User: The target is an LSM domain-containing protein from the Terrabacteria group.

Target sequence: MGKDRLLKQLLRERFVVTLRTGESFDGLLVDADEKTVRMVDAFALTDAGRKVVDGELFVPRSEIVYLQRPGVAA

Starting nanobody, numbered sequentially along the chain: QVQLVESGGGLVQAGDSLRLSCAASGLTFSSYSMGWFRQAPGREREFVASILWNGVMIYGTDSVKGRFAISRDNAKNTMYLQMNSLKPEDTAVYYCAAGKFVIGGENAEYWGQGTQVTVSS

The two are predicted to dock like this:
């Protein structure tokens, strides 16, 4: 209930999402509903560096362990 | 002996729907990310959509959004692409791909032979 209000306040900001399986993505949060987070302009964060995600990212909310603001230079 | 076999392509009219299937063998399907790419004559191969092993979905930018839906059935070792409201611009050979990360670019480890989709006006 309160989780959706928090996510709405975070729309149109960049975040790093980390998934249950260990993967992380940096992207612009543009939409969220009760089941899914949508991100654009996204990068996969890998040991080999940042890799461009060529499209819109749809992440199951059930897979998200935590959501972090990136360390921002601006 | 990994094999990816596409099916479901064909000739349809604008506005029709098609469902493509990609049956995978020779790999532990639930551990792989899967994707669809397409190539029209005279153009570079382009990313259409992918579904990662953990359920994350990625759709290529604007031409497929809202019209195509990717899914997978791990029990059947099969990935699907539901293609609705087809346009002549969707005419291409559609390729199934598999790898650790299929997020765009041509980083897939395995490729199918492709299935032709032709959309007439």
């Amino acid at each position: 209930m309160g989780k959706d209000r928090l996510l709405k306040q975070l729309l149109r900001e960049r975040f790093v999402v980390t998934l249950r399986t260990g993967e992380s993505f940096d992207g612009l949060l543009v939409d969220a509903d009760e089941k899914t987070v949508r991100m654009v302009d996204a990068f996969a964060l890998t040991d080999a560096g940042r890799k461009v995600v060529d499209g819109e990212l749809f992440v199951p909310r059930s897979e998200i362990v935590y959501l972090q603001r990136p360390g921002v230079a601006a | 002996q990994v094999q990816l076999v596409e099916s479901g392509g064909g000739l349809v009219q604008a506005g029709d729907s098609l469902r493509l299937s990609c049956a995978a063998s020779g790999l532990t399907f639930s551990s792989y990310s899967m994707g669809w790419f397409r190539q029209a004559p005279g153009r570079e191969r382009e990313f259409v959509a992918s579904i990662l092993w953990n359920g994350v979905m990625i759709y290529g930018t604007d031409s497929v959004k809202g019209r195509f839906a990717i899914s997978r059935d791990n029990a059947k070792n099969t990935m699907y692409l539901q293609m609705n409201s087809l346009k002549p611009e969707d005419t291409a050979v559609y390729y199934c791909a598999a790898g650790k990360f299929v997020i765009g670019g041509e980083n897939a480890e395995y490729w199918g032979q492709g299935t032709q989709v032709t959309v007439s006006s």

The structures and binding outcomes here are all computed predictions, with no laboratory measurement of affinity behind them.

What happens with the replacement V102G in the binder's CDR3?

Model: V102G is predicted to be strongly deleterious compared with the starting nanobody, which remains the reference. The binder's V102 has no lasting contact with the target, yet with glycine there the variant cannot be placed reliably on it. A lost side-chain contact cannot explain this. Glycine allows the backbone much more freedom, so it may loosen the loop between the binder's F101 and I103, both of which touch the target.

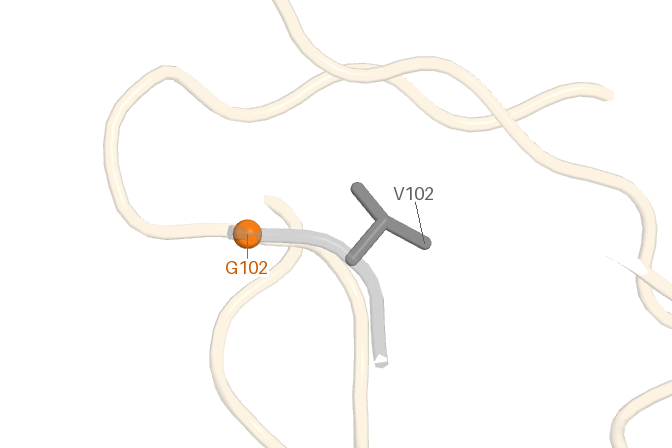
V102G overlaid on the reference pose, with the old side chain in gray and the new in orange; target residues, blue in these close-ups, are too distant to appear here. In every panel, a dashed line is a polar contact in that particular model; the text counts only contacts that most of the models share.

User: And I103F, at the next position in that loop?

Model: This replacement is also predicted to be strongly deleterious. The binder's I103 rests against the target's K51 and V53 and makes a main-chain hydrogen bond with its D54. Phenylalanine keeps all of that and also reaches the target's F25 and A44, while the binder's W53 loses touch with the target's E23. The ring may fit only by shifting the binder, so extra contacts need not mean a better fit.

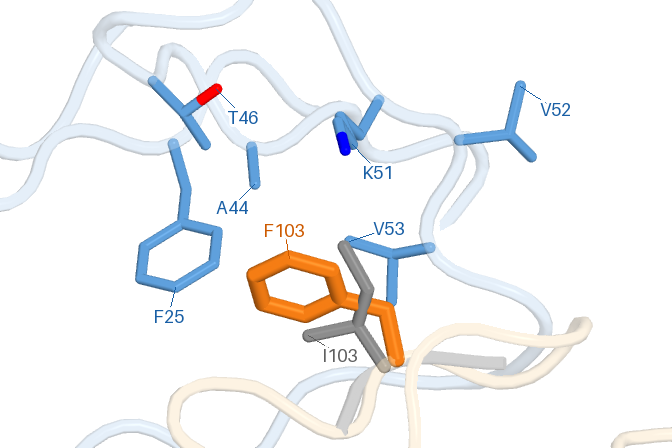
I103F with the target's F25, A44, T46, K51, V52 and V53.

User: How does G104M fare, also in CDR3?

Model: The prediction is strongly deleterious. The binder's G104 only grazes the target's D54, and with methionine no dependable bound arrangement emerges. There may be little room for a long side chain so close to the hydrogen bond made by the binder's I103, or the loop may need a bend that glycine adopts most easily.

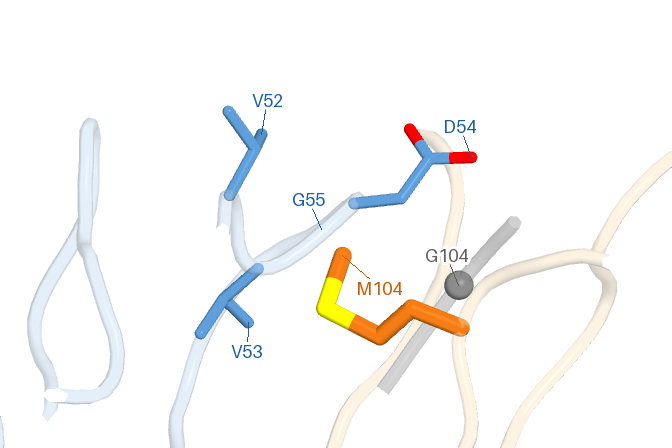
G104M overlaid on the reference pose, with the target's V52, V53, D54 and G55.

User: What about alanine there, G104A?

Model: G104A is likewise predicted to be strongly deleterious. Glycine's light touch on the target's D54 again gives way to an uncertain binding position. Alanine adds only a methyl group, so methionine's length is probably not the whole explanation. The position seems to need either glycine's backbone angles or the absence of a side chain.

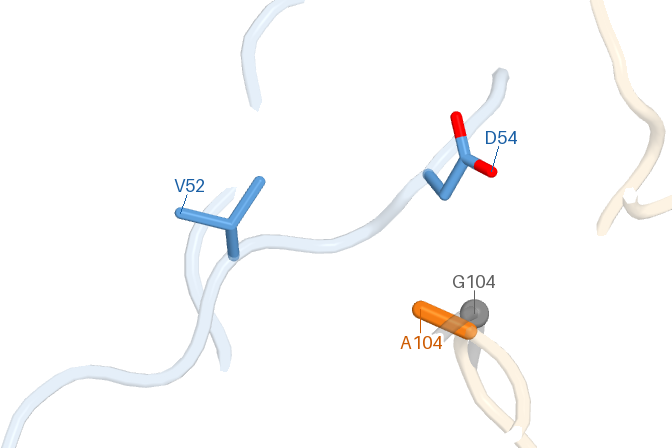
G104A beside the target's V52 and D54.

User: Back at the binder's position 103, what does I103V do?

Model: It is predicted to be strongly deleterious. Isoleucine lies against the target's K51 and V53 while its backbone bonds to D54, but the valine variant has no trustworthy pose from which to read contacts. Valine has the same branching and one carbon fewer. Together with the phenylalanine result, this suggests a site that is particular about size and shape.

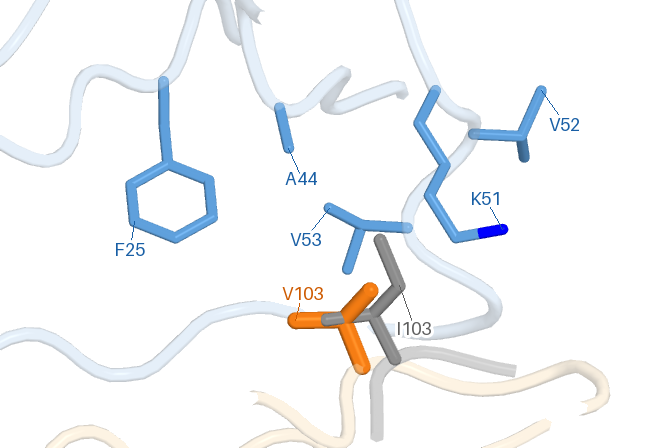
I103V with the target's F25, A44, K51, V52 and V53.

User: What is the outcome of Y59M, in the binder's CDR2?

Model: Y59M is predicted to be beneficial, and this variant becomes the reference. Tyrosine and methionine both make a main-chain hydrogen bond with the target's E56 and lie against its F58, so the contacts alone do not explain the gain. A flexible, nonpolar methionine may settle against that phenylalanine more comfortably than a rigid tyrosine ring does.

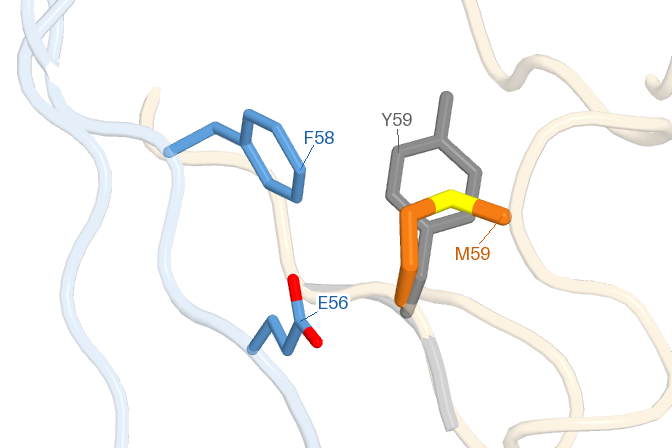
Y59M next to the target's E56 and F58.

User: With that in place, what about M57W in the same stretch?

Model: This one is predicted to be beneficial too, so the reference now carries Y59M and M57W. The binder's M57 touches the target's F58 and forms a backbone hydrogen bond with it. Tryptophan preserves both interactions and extends to the target's T36. Its broad indole ring plausibly covers more of the target's strand surface while leaving the backbone pairing intact.

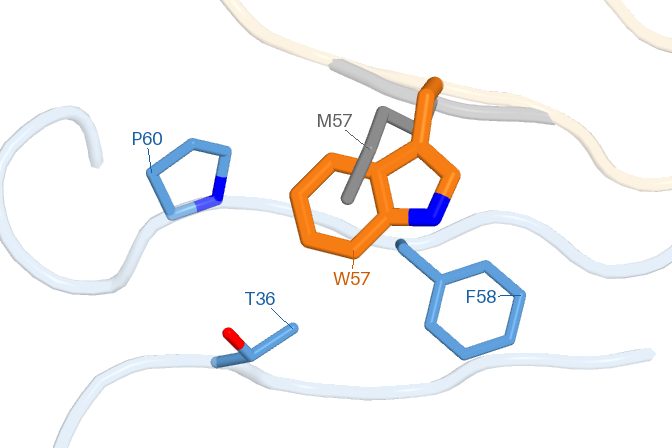
M57W with the target's T36, F58 and P60.

User: How does the neighboring CDR2 replacement V56D turn out?

Model: A strongly deleterious effect is predicted. The binder's V56 sits against the target's L57, a contact between nonpolar side chains, and with aspartate the complex has no convincing arrangement. Burying a carboxylate beside leucine would strip away its water without offering a polar partner, which is a likely reason for the loss.

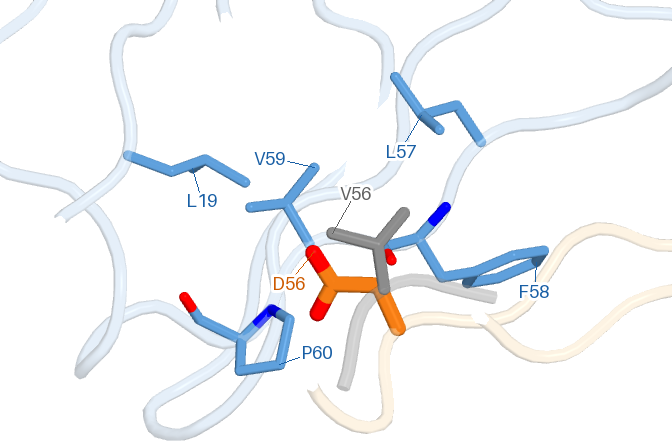
V56D overlaid on the reference pose, with the target's L19, L57, F58, V59 and P60.

User: And F101N, in CDR3?

Model: F101N is predicted to be strongly deleterious. In the current reference, the binder's F101 nestles against the target's F25 and A44. Asparagine gives up those contacts and merely brushes the target's K51, and the binder's I103 also comes away from the target's V53. A small polar amide seems unable to cover this hydrophobic patch, and the ring may also help hold the rest of the loop in place.

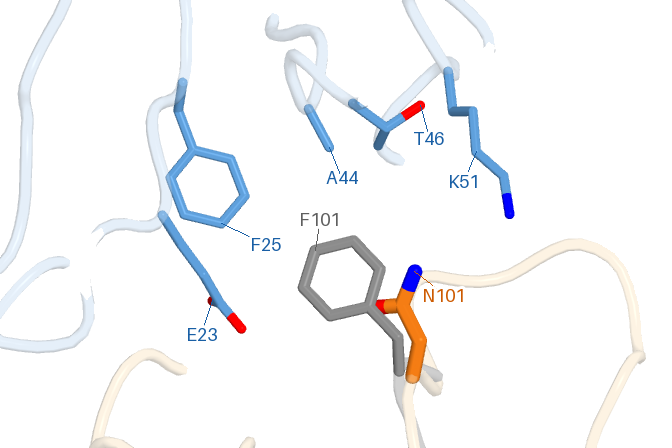
F101N with the target's E23, F25, A44, T46 and K51.

User: What does W57L do in CDR2?

Model: The replacement is predicted to be deleterious. Leucine retains the backbone bond and side-chain contact with the target's F58, but it does not reach the target's T36 as tryptophan does. The binder's V56 also loses its contact with the target's L57. Nonpolar character alone appears insufficient here, and the reference keeps tryptophan.

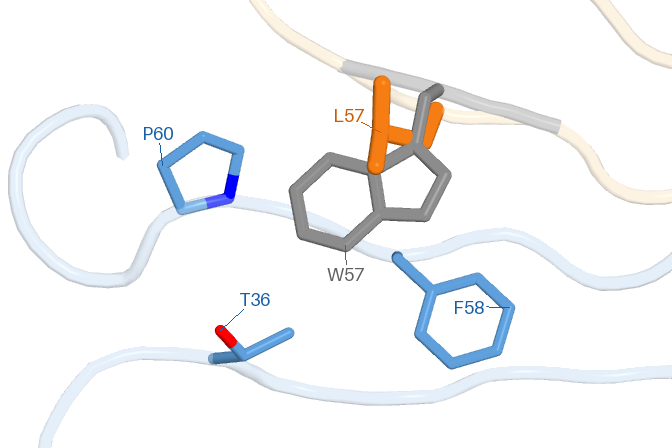
W57L with the target's T36, F58 and P60.

User: How about arginine in CDR3, I103R?

Model: I103R is predicted to be strongly deleterious. Isoleucine's contacts with the target's K51, V53 and D54 are replaced by a binding mode too uncertain to describe. Although the acidic D54 is nearby, the interaction with it runs through the backbone. The side chain faces a valine and a lysine, where a long, positively charged group would probably be both crowded and repelled.

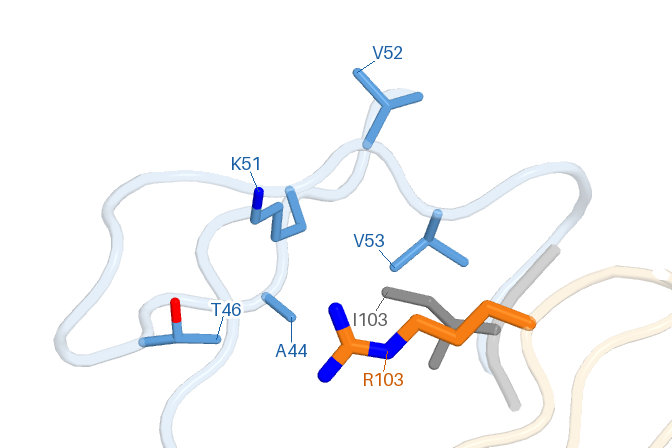
I103R with the target's A44, T46, K51, V52 and V53.

User: What is predicted for N54K, in the binder's CDR2?

Model: It is predicted to be deleterious. The binder's N54 hydrogen-bonds to the target's T21 and E23. Lysine still touches T21 and reaches the target's E63, but those hydrogen bonds disappear, as does the contact between the binder's V56 and the target's L57. A positive charge might seem suited to nearby glutamates, yet no salt bridge appears. The short amide probably matches the local geometry better.

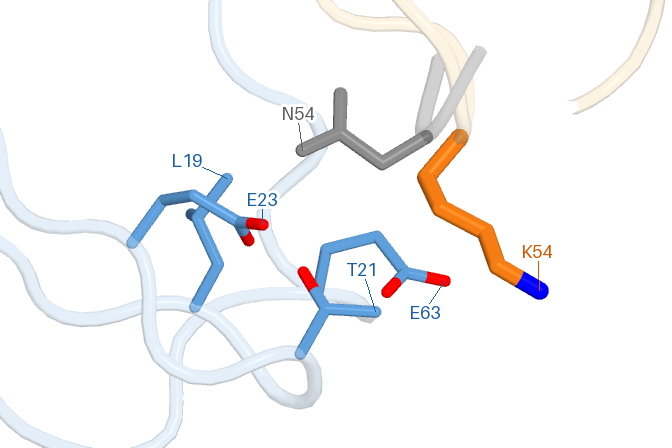
N54K with the target's L19, T21, E23 and E63.

User: What happens with G104H in CDR3?

Model: The outcome is predicted to be strongly deleterious. Where glycine skims the target's D54, histidine skims both V52 and D54 without gaining a firm contact. Meanwhile, the binder's I103 loses its contact with the target's V53. This suggests that the loop can accommodate a side chain here only by disturbing the neighboring residue.

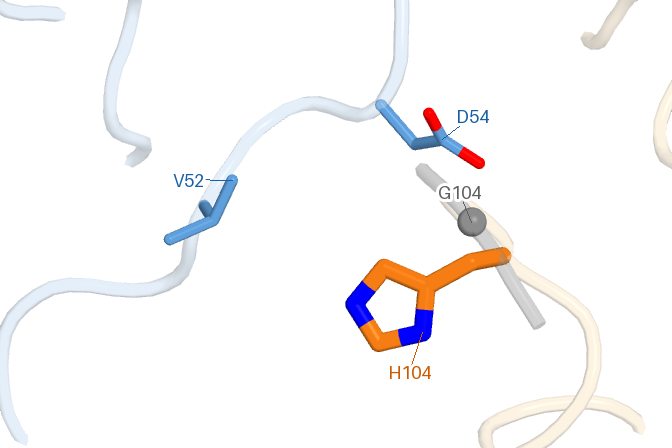
G104H beside the target's V52 and D54.

User: And proline at that position, G104P?

Model: Proline is predicted to be strongly deleterious as well. The reference has its glycine just touching the target's D54, whereas this variant finds no well-defined place on the target. Proline restricts the backbone and removes its amide hydrogen. With methionine, alanine and histidine also faring badly, a need for glycine's compactness or conformational freedom is the simplest inference.

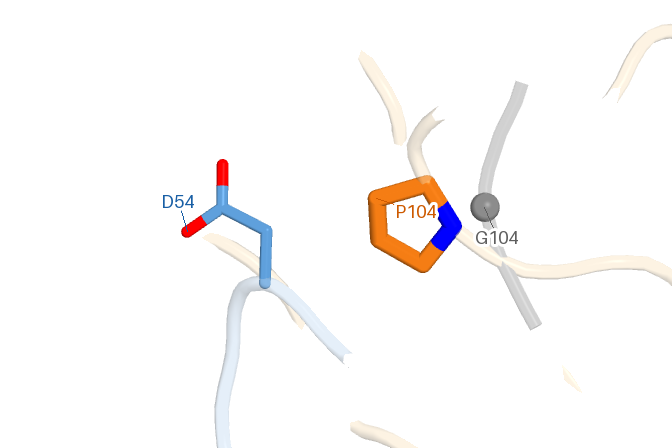
G104P beside the target's D54.

User: How does W57V compare, back in CDR2?

Model: W57V is predicted to be deleterious. Like leucine, valine keeps the main-chain bond and side-chain contact with the target's F58 but falls short of its T36. This time no other contact is lost. Methionine, leucine and valine all miss T36 and all fare worse than tryptophan, which supports the idea that the large ring's reach matters.

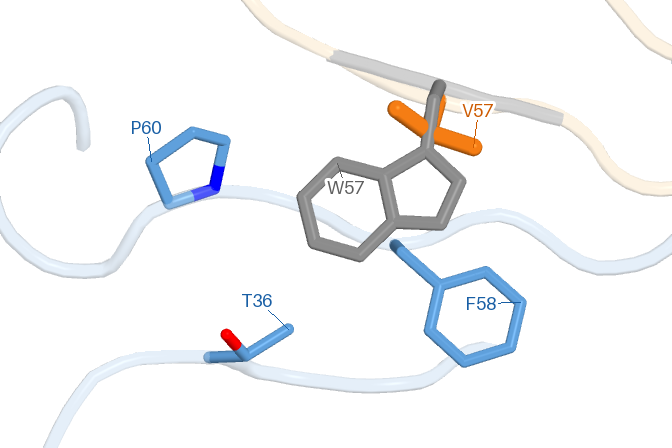
W57V with the target's T36, F58 and P60.

User: What about L52P, near the start of CDR2?

Model: The predictions mark it as strongly deleterious. The binder's L52 makes only glancing contact with the target's F25, and proline has no persistent contact at all. The binder's N54 also loses its hydrogen bond to the target's T21. Since leucine contributes so little direct contact, proline more likely does its harm by reshaping the backbone that positions CDR2.

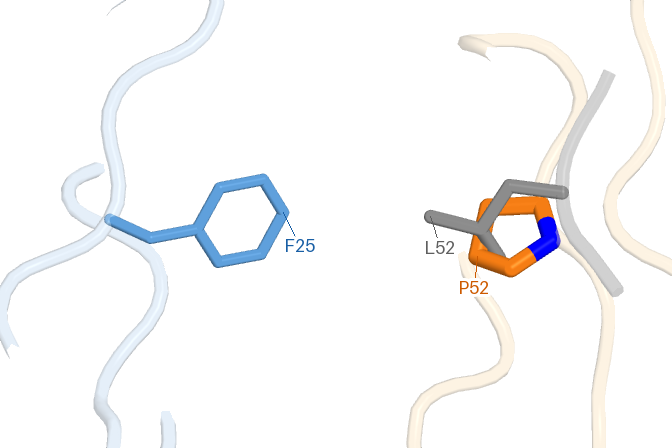
L52P near the target's F25.

User: What does V102L do in CDR3?

Model: V102L is predicted to be beneficial and joins the reference. Neither valine nor leucine stays in contact with the target, so the interface contacts offer no explanation. Given the result with glycine, a nonpolar side chain here may support the loop's shape, with leucine doing so better than valine.

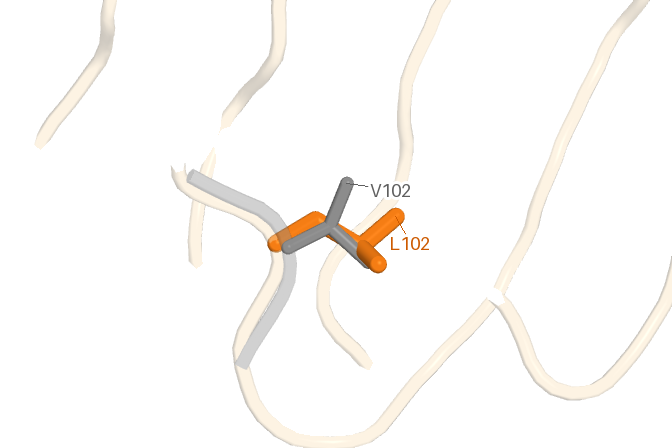
V102L, with no target residue near enough to be drawn.

User: Which design comes out best overall?

Model: The nanobody carrying M57W, Y59M and V102L comes out best. Its predicted binding is much better than that of the starting design, and its interface is modelled with confidence.

Final sequence: QVQLVESGGGLVQAGDSLRLSCAASGLTFSSYSMGWFRQAPGREREFVASILWNGVWIMGTDSVKGRFAISRDNAKNTMYLQMNSLKPEDTAVYYCAAGKFLIGGENAEYWGQGTQVTVSS

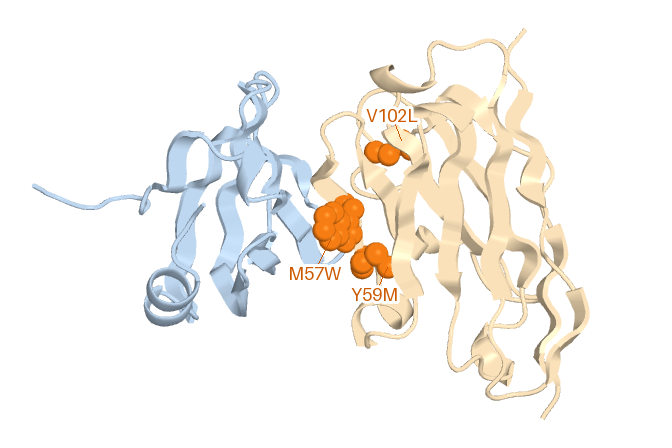
The whole final complex, with the target in pale blue, the binder in pale orange and the side chains that differ from the start as orange spheres.

User: So what does this target want from a binder?

Model: The predictions favor a CDR2 that pairs its backbone with the target's strand at E56 and F58 and covers the adjoining surface with nonpolar side chains. At binder position 57 they favor a large aromatic, with tryptophan spanning the target's T36, F58 and P60 in the final design. At 59 they prefer methionine to tyrosine. The binder's V56 supplies a hydrophobic partner for the target's L57, and its N54 offers a short amide to the target's T21 and E23. The binder's F47, W53 and I58 also contact the target, but their preferences are untested.

In CDR3, the predictions favor phenylalanine at 101 against the target's F25 and A44, and isoleucine at 103 against the target's K51 and V53, with a backbone bond to its D54. Leucine at 102 and glycine at 104 are preferred despite little or no contact, probably because they shape the loop.

They argue against aspartate at binder position 56, lysine at 54, smaller aliphatic residues at 57, asparagine at 101, and a larger, smaller or charged substitute at 103. They also disfavor changes likely to disturb the loops: proline at 52, glycine at 102, and every replacement tried for the glycine at 104.